Side-chain swaps in a minibinder against methylmalonyl-CoA mutase

The target is methylmalonyl-CoA mutase, represented by this sequence: MSEKRIRVLVAKPGLDGHDRGAKVIAQALRDAGMEVVYTGLRQTPEQIVAAALQEDVDVVGMSILSGAHGTLFPEVVNLLREKGAGDVLVVGGGIIPDDDIPALKEAGVAEVFGPGTPLANVVQYIKDKLN

The binder's starting sequence, our first template, is: SEYERQLRKDKKLIKKFQKELVEYLEEEGPESILVFIAALFLLDGVQGNHEKYPDDEEFKELVKLYKEIDKNFGKDPEKVRNLILEIKEKFVDN

All structures and effects on binding here are computed predictions, plausible but unmeasured.

The binder's Leu40, in helix 2, rests against the target's Arg20 and Val24. Would Leu40Ser be worth keeping?

Result: Yes, predicted binding improves, and Ser40 enters the template. Serine touches the same residues, so a smaller, polar side chain may simply fit more comfortably beside the charged arginine.

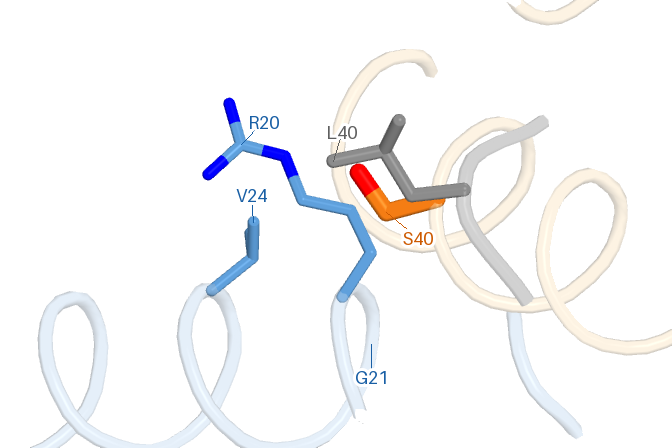
Leu40Ser beside target Arg20, Gly21 and Val24, with the old side chain gray, the new one orange and target residues blue. Dashes in these pictures mark polar contacts in a single prediction; the text follows the consensus of the predictions, so the two can differ.

In binder helix 2, Ile37 grazes target Val24, Ile25, Ala28 and Pro115, while Phe41 lies against target Gly21, Ile25, Gly94 and Pro115. Does pairing Ile37Leu with Phe41Met hurt or help?

Result: It hurts predicted binding badly, and the template stands. The binder cannot be placed reliably. Both swaps stay hydrophobic, which suggests that shape matters, though neither can be blamed alone.

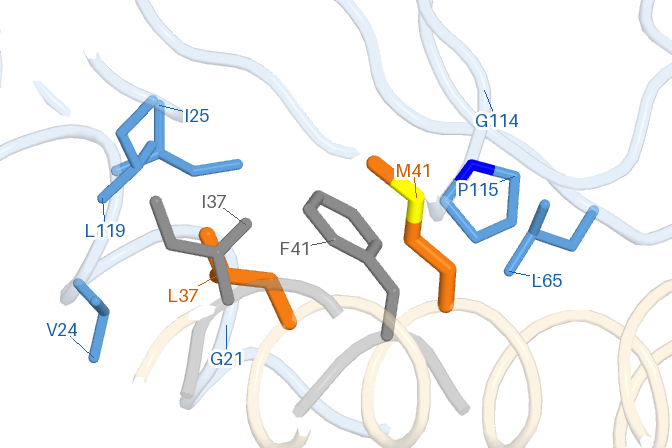
Ile37Leu and Phe41Met near target Gly21, Val24, Ile25 and Pro115.

The binder's Asp44, in helix 2, meets target His18, Asp19 and Arg20 and hydrogen-bonds to the backbone of Arg20 and Gly21. Will the target be bound less tightly after Asp44Ser?

Result: Yes, far less tightly in the prediction, so Asp44 stays. No dependable complex emerges. Backbone NH groups at the start of a helix welcome a negative charge, and serine is probably too short and neutral to serve them.

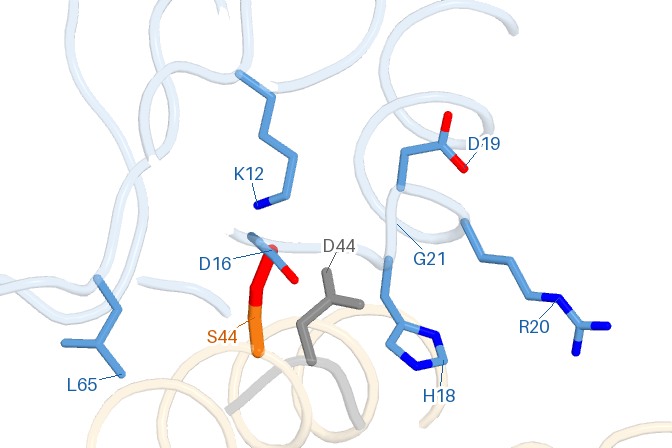
Asp44Ser near target His18, Asp19, Arg20 and Gly21.

Asp44Glu offers that same target backbone an acid one carbon longer. Would this swap be worth adopting?

Result: No, predicted binding declines sharply, and Asp44 stays again. The binder's placement is uncertain. Charge alone appears insufficient, and the hydrogen bonds likely depend on aspartate's exact reach.

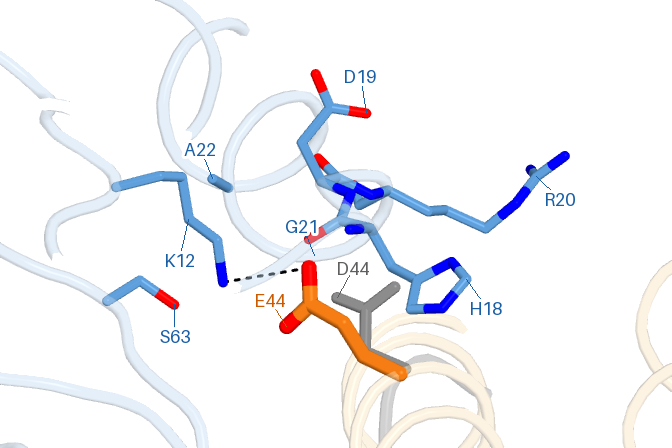
Asp44Glu near target His18, Arg20, Gly21 and Ala22.

Further along helix 2, the binder's Gly48 only brushes target His18. Does Gly48Ser hurt or help?

Result: It helps predicted binding, and Ser48 joins the template. The serine reaches target Leu65. That contact may explain the gain, and replacing flexible glycine may also steady the helix.

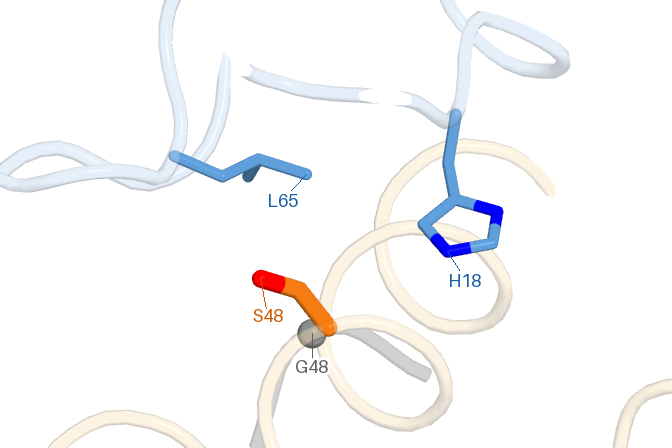
Gly48Ser with target His18 and Leu65.

On binder helix 2, Phe36 leans on target Val24, and Gln47 on target His18. Will the target be held less tightly after Phe36Ile and Gln47His?

Result: Yes, the predicted hold is weaker, and neither swap is kept. His47 still meets target His18, but Ile36 hardly reaches Val24. The thinner packing could be responsible, although this step cannot separate the swaps.

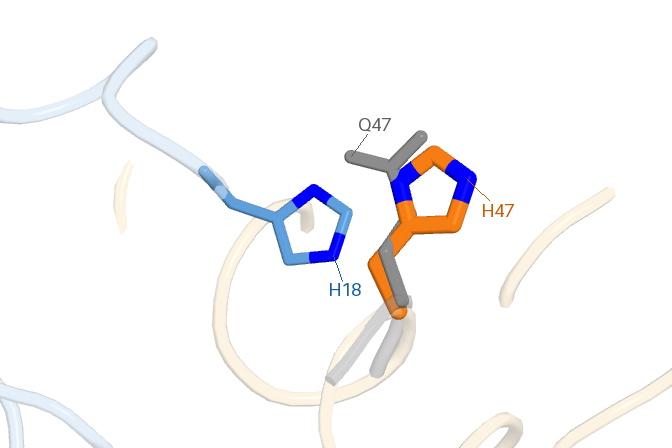
Gln47His beside target His18.

The binder's Tyr24, in helix 1, touches target Gly116, and its Phe36 still rests on target Val24. Would Tyr24Ile with Phe36Leu be worth keeping?

Result: Yes, modelled binding improves, and both enter the template. Each new residue keeps its predecessor's partner, so the contacts do not explain the gain, and neither swap can claim it alone.

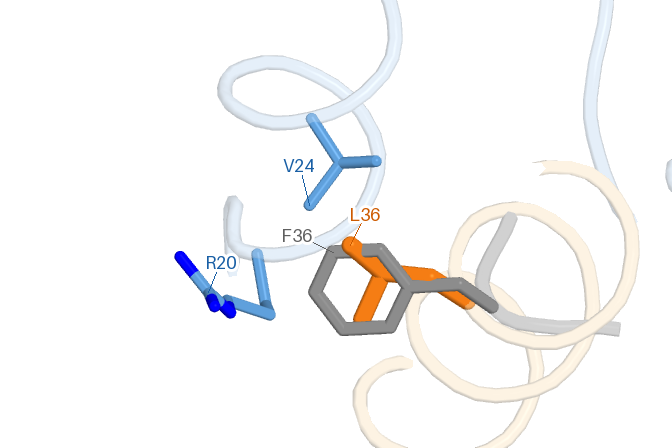
Phe36Leu beside target Arg20 and Val24.

From helix 3, the binder's Asp70 forms a salt bridge with target Arg20. Does Asp70Leu hurt or help?

Result: It hurts computed binding, so Asp70 remains. Leucine still touches the arginine but cannot pair with its charge, which is the likely cost. Binder Ser48 also loses target Leu65.

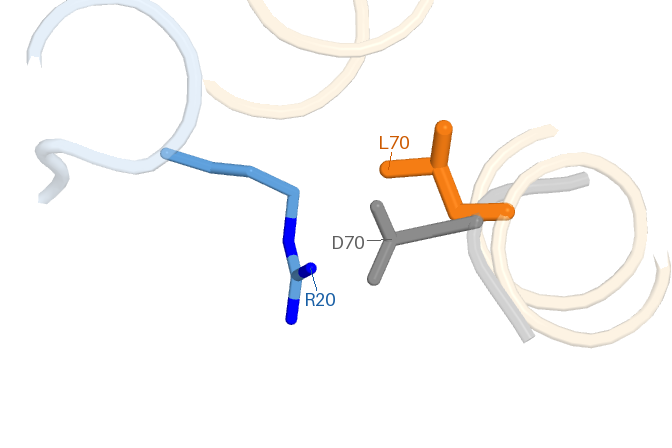
Asp70Leu beside target Arg20.

The binder's Glu51, in helix 2, touches target His18 and hydrogen-bonds to it. Will the target be bound less tightly after Glu51Ser?

Result: Yes, weaker binding is predicted, and the template keeps Glu51. Serine makes no lasting target contact, and binder Gln47 loses its own hydrogen bond to His18. The long glutamate may hold the histidine where both can reach it.

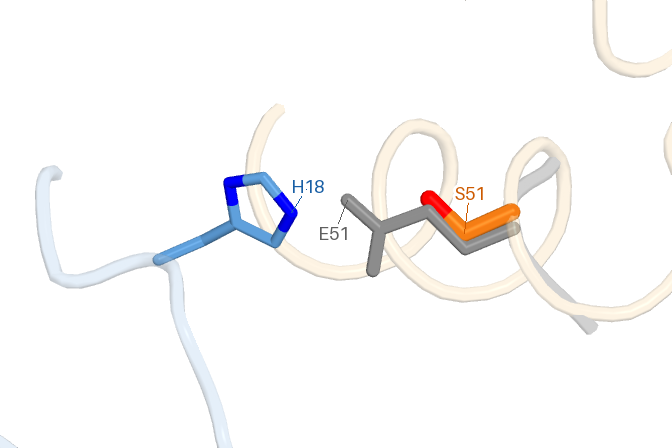
Glu51Ser beside target His18.

Leu42, in binder helix 2, sits against target Ile95, while binder Asp70 pairs with target Arg20. Would Leu42Phe with Asp70Leu be worth adopting?

Result: No, predicted binding falls steeply, and both are set aside. No reliable bound arrangement appears. Asp70Leu alone costs less, which suggests that the phenylalanine adds harm, perhaps by crowding target Ile95.

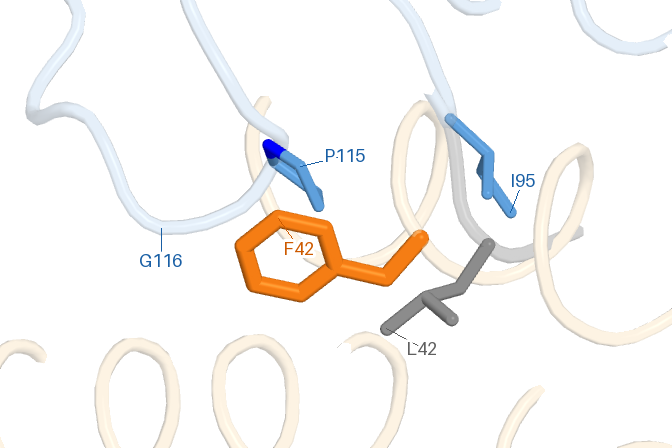
Leu42Phe near target Ile95, Pro115 and Gly116.

In helix 2, binder Ala38 touches target Pro115. Binder Asp44 holds the backbone of target Arg20 and Gly21 and now also touches Leu65. Do Ala38Glu and Asp44Pro together hurt or help?

Result: They hurt greatly in the prediction, and the template is unchanged. The binder finds no convincing position. Proline removes the hydrogen-bonding acid and can bend a helix, while glutamate brings bulk and charge to a nonpolar contact. Either might be enough.

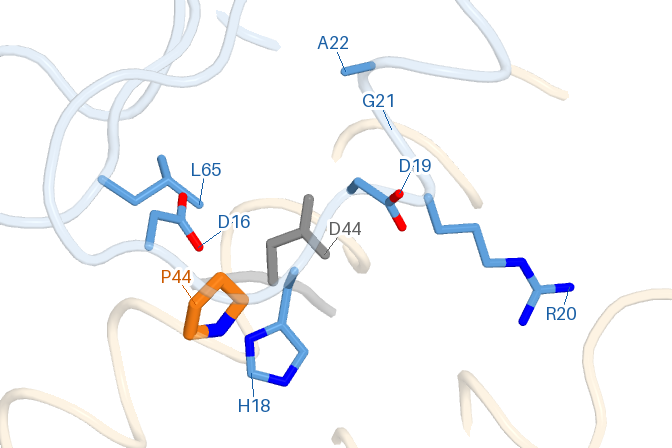
Asp44Pro near target His18, Arg20, Gly21 and Leu65.

The binder's Phe17, in helix 1, lies on target Ile95 and Pro115. Will the target be held less tightly after Phe17Val?

Result: No, about equally tightly by prediction, and the template retains Phe17. Valine keeps both partners, although binder Phe41 loses target Ile25 and binder Ser48 loses target Leu65. An aromatic ring seems dispensable here.

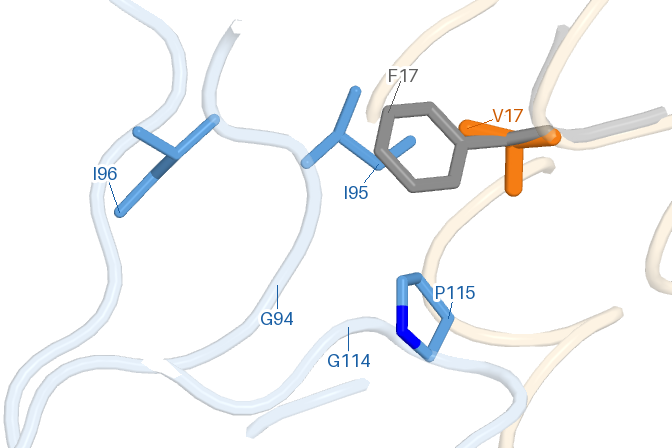
Phe17Val near target Gly94, Ile95 and Pro115.

Binder Phe41 now spans target Gly21, Ile25, Gly94, Ile95 and Pro115, and its neighbor Leu42 also touches Ile95. Would Phe41Thr with Leu42Ile be worth keeping?

Result: No, modelled binding declines, and both are dropped. Thr41 no longer reaches target Gly21 or Ile25, Ile42 has no consistent partner, and binder Ser48 loses target Leu65. These side chains, which branch close to the backbone, probably cover the surface less well, though their separate effects are unknown.

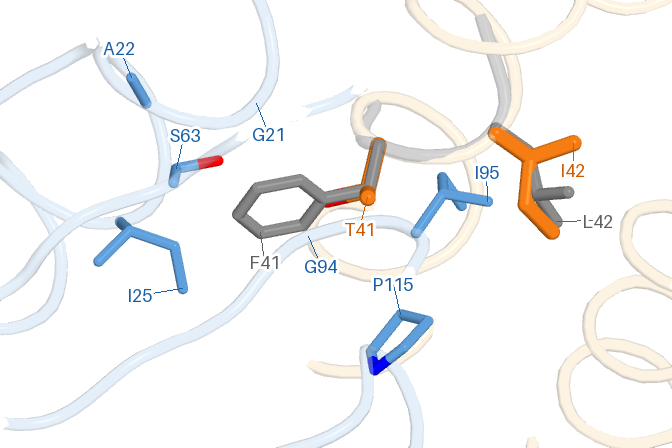
Phe41Thr and Leu42Ile near target Gly21, Ile25, Ile95 and Pro115.

Binder Ser40 sits against target Arg20 and Val24, and binder Gln47 hydrogen-bonds to target His18. Does combining Ser40Asn with Gln47Lys hurt or help?

Result: It hurts predicted binding severely, and neither is kept. Lys47 makes no stable target contact, while Asn40 shifts to target Gly21 and His18, hydrogen-bonding to the latter. Binder Ile33, Leu36 and Ile37 gain contacts with target Val24, Arg20 and Leu119, respectively. However, binder Phe41 loses target Gly21 and Ile25, and binder Asp44 loses target His18. The binder seems to slide, gaining contacts at the expense of more valuable ones.

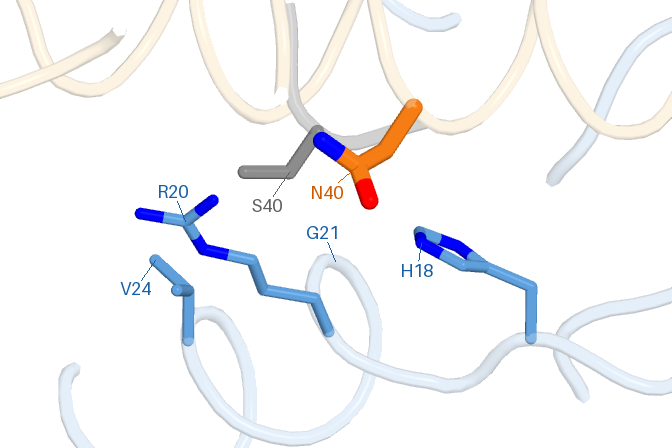
Ser40Asn near target His18, Arg20, Gly21 and Val24.

Consider again binder Phe41, which bridges the target helix at Gly21 and Ile25 and the loops at Gly94, Ile95 and Pro115. Will the target be bound less tightly after Phe41Leu?

Result: No, computed binding is about the same, and Phe41 stays. Leucine keeps all those partners except Ile95, while binder Ser48 loses target Leu65. A sizeable aliphatic side chain can apparently do most of the ring's work.

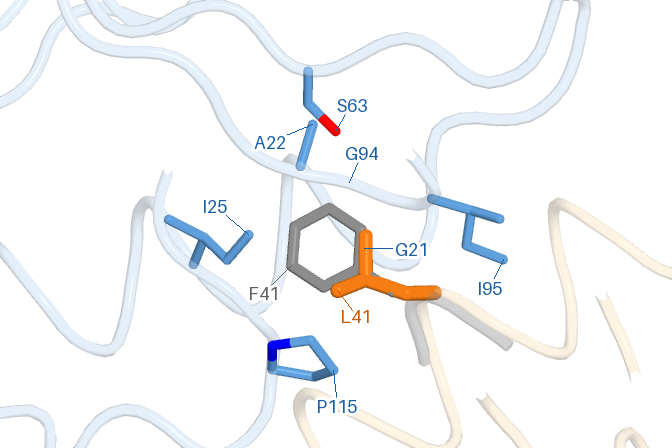
Phe41Leu near target Gly21, Ile25, Gly94, Ile95 and Pro115.

Binder Phe17 touches target Ile95 and Pro115, and binder Ser40 touches target Arg20 and Val24. Would Phe17Leu with Ser40Asn be worth adopting?

Result: No, predicted binding declines greatly, and the template stands. The complex is too uncertain to read contacts from. Position 17 tolerates valine, and both steps with Asn40 fare very poorly, so suspicion falls on asparagine, although it is not tested alone.

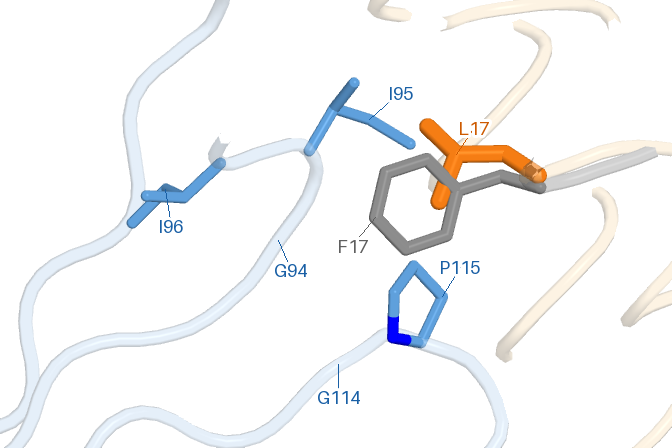
Phe17Leu, laid onto the earlier design's pose, near target Gly94, Ile95 and Pro115.

Phe41Lys puts a long, charged binder side chain where the ring meets target Gly21, Ile25, Gly94, Ile95 and Pro115. Does it hurt or help?

Result: It hurts modelled binding heavily, so Phe41 remains. Lysine retains only Pro115, and binder Leu42 loses target Ile95. This largely nonpolar patch probably offers little to compensate for burying a charge.

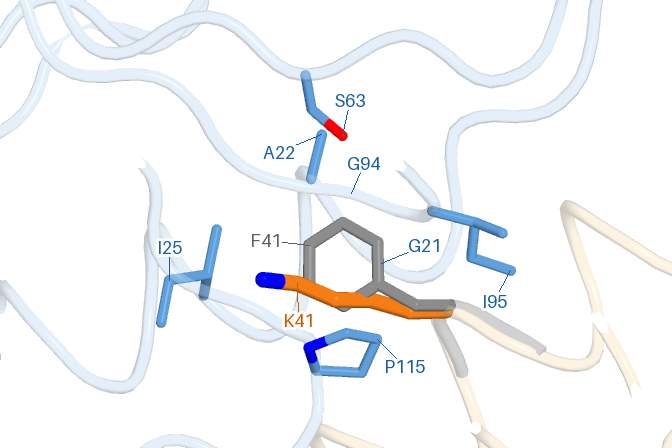
Phe41Lys near target Gly21, Ile25, Ile95 and Pro115.

The best design overall carries Tyr24Ile, Phe36Leu, Leu40Ser and Gly48Ser. Its interface is modelled with confidence, and it is predicted to bind far better than the start.

Its sequence is: SEYERQLRKDKKLIKKFQKELVEILEEEGPESILVLIAASFLLDGVQSNHEKYPDDEEFKELVKLYKEIDKNFGKDPEKVRNLILEIKEKFVDN

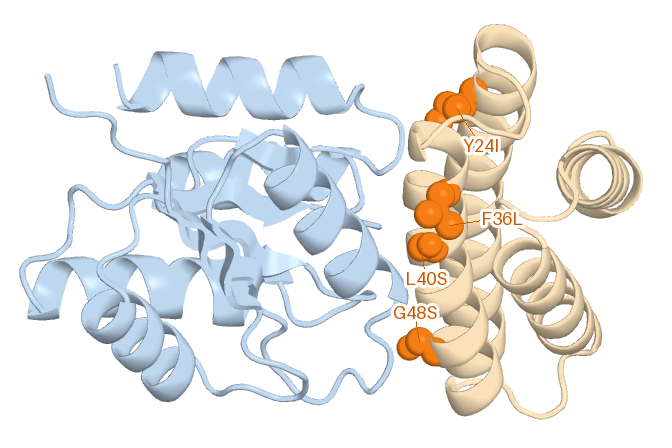
The whole final complex, with the target pale blue, the binder pale orange and side chains that differ from the start as orange spheres.

What, then, does this target want? The predictions favor aspartate at binder position 44, bonded to the backbone of target Arg20 and Gly21. Around it, they favor binder Glu51 and probably Gln47 holding target His18, and binder Asp70 pairing with target Arg20.

For the target's nonpolar surface around Ile25, Ile95 and Pro115, they favor phenylalanine or leucine at binder position 41, supported by phenylalanine or valine at 17 and probably leucine at 42. Small serines suit binder positions 40 and 48, and Ile24 and Leu36 are favored as a pair.

In the binder, the predictions argue against replacing Asp44, even with glutamate, removing the acids at 51 or 70, or putting lysine at 41. Less certainly, they warn against asparagine at 40 and extra bulk at 42.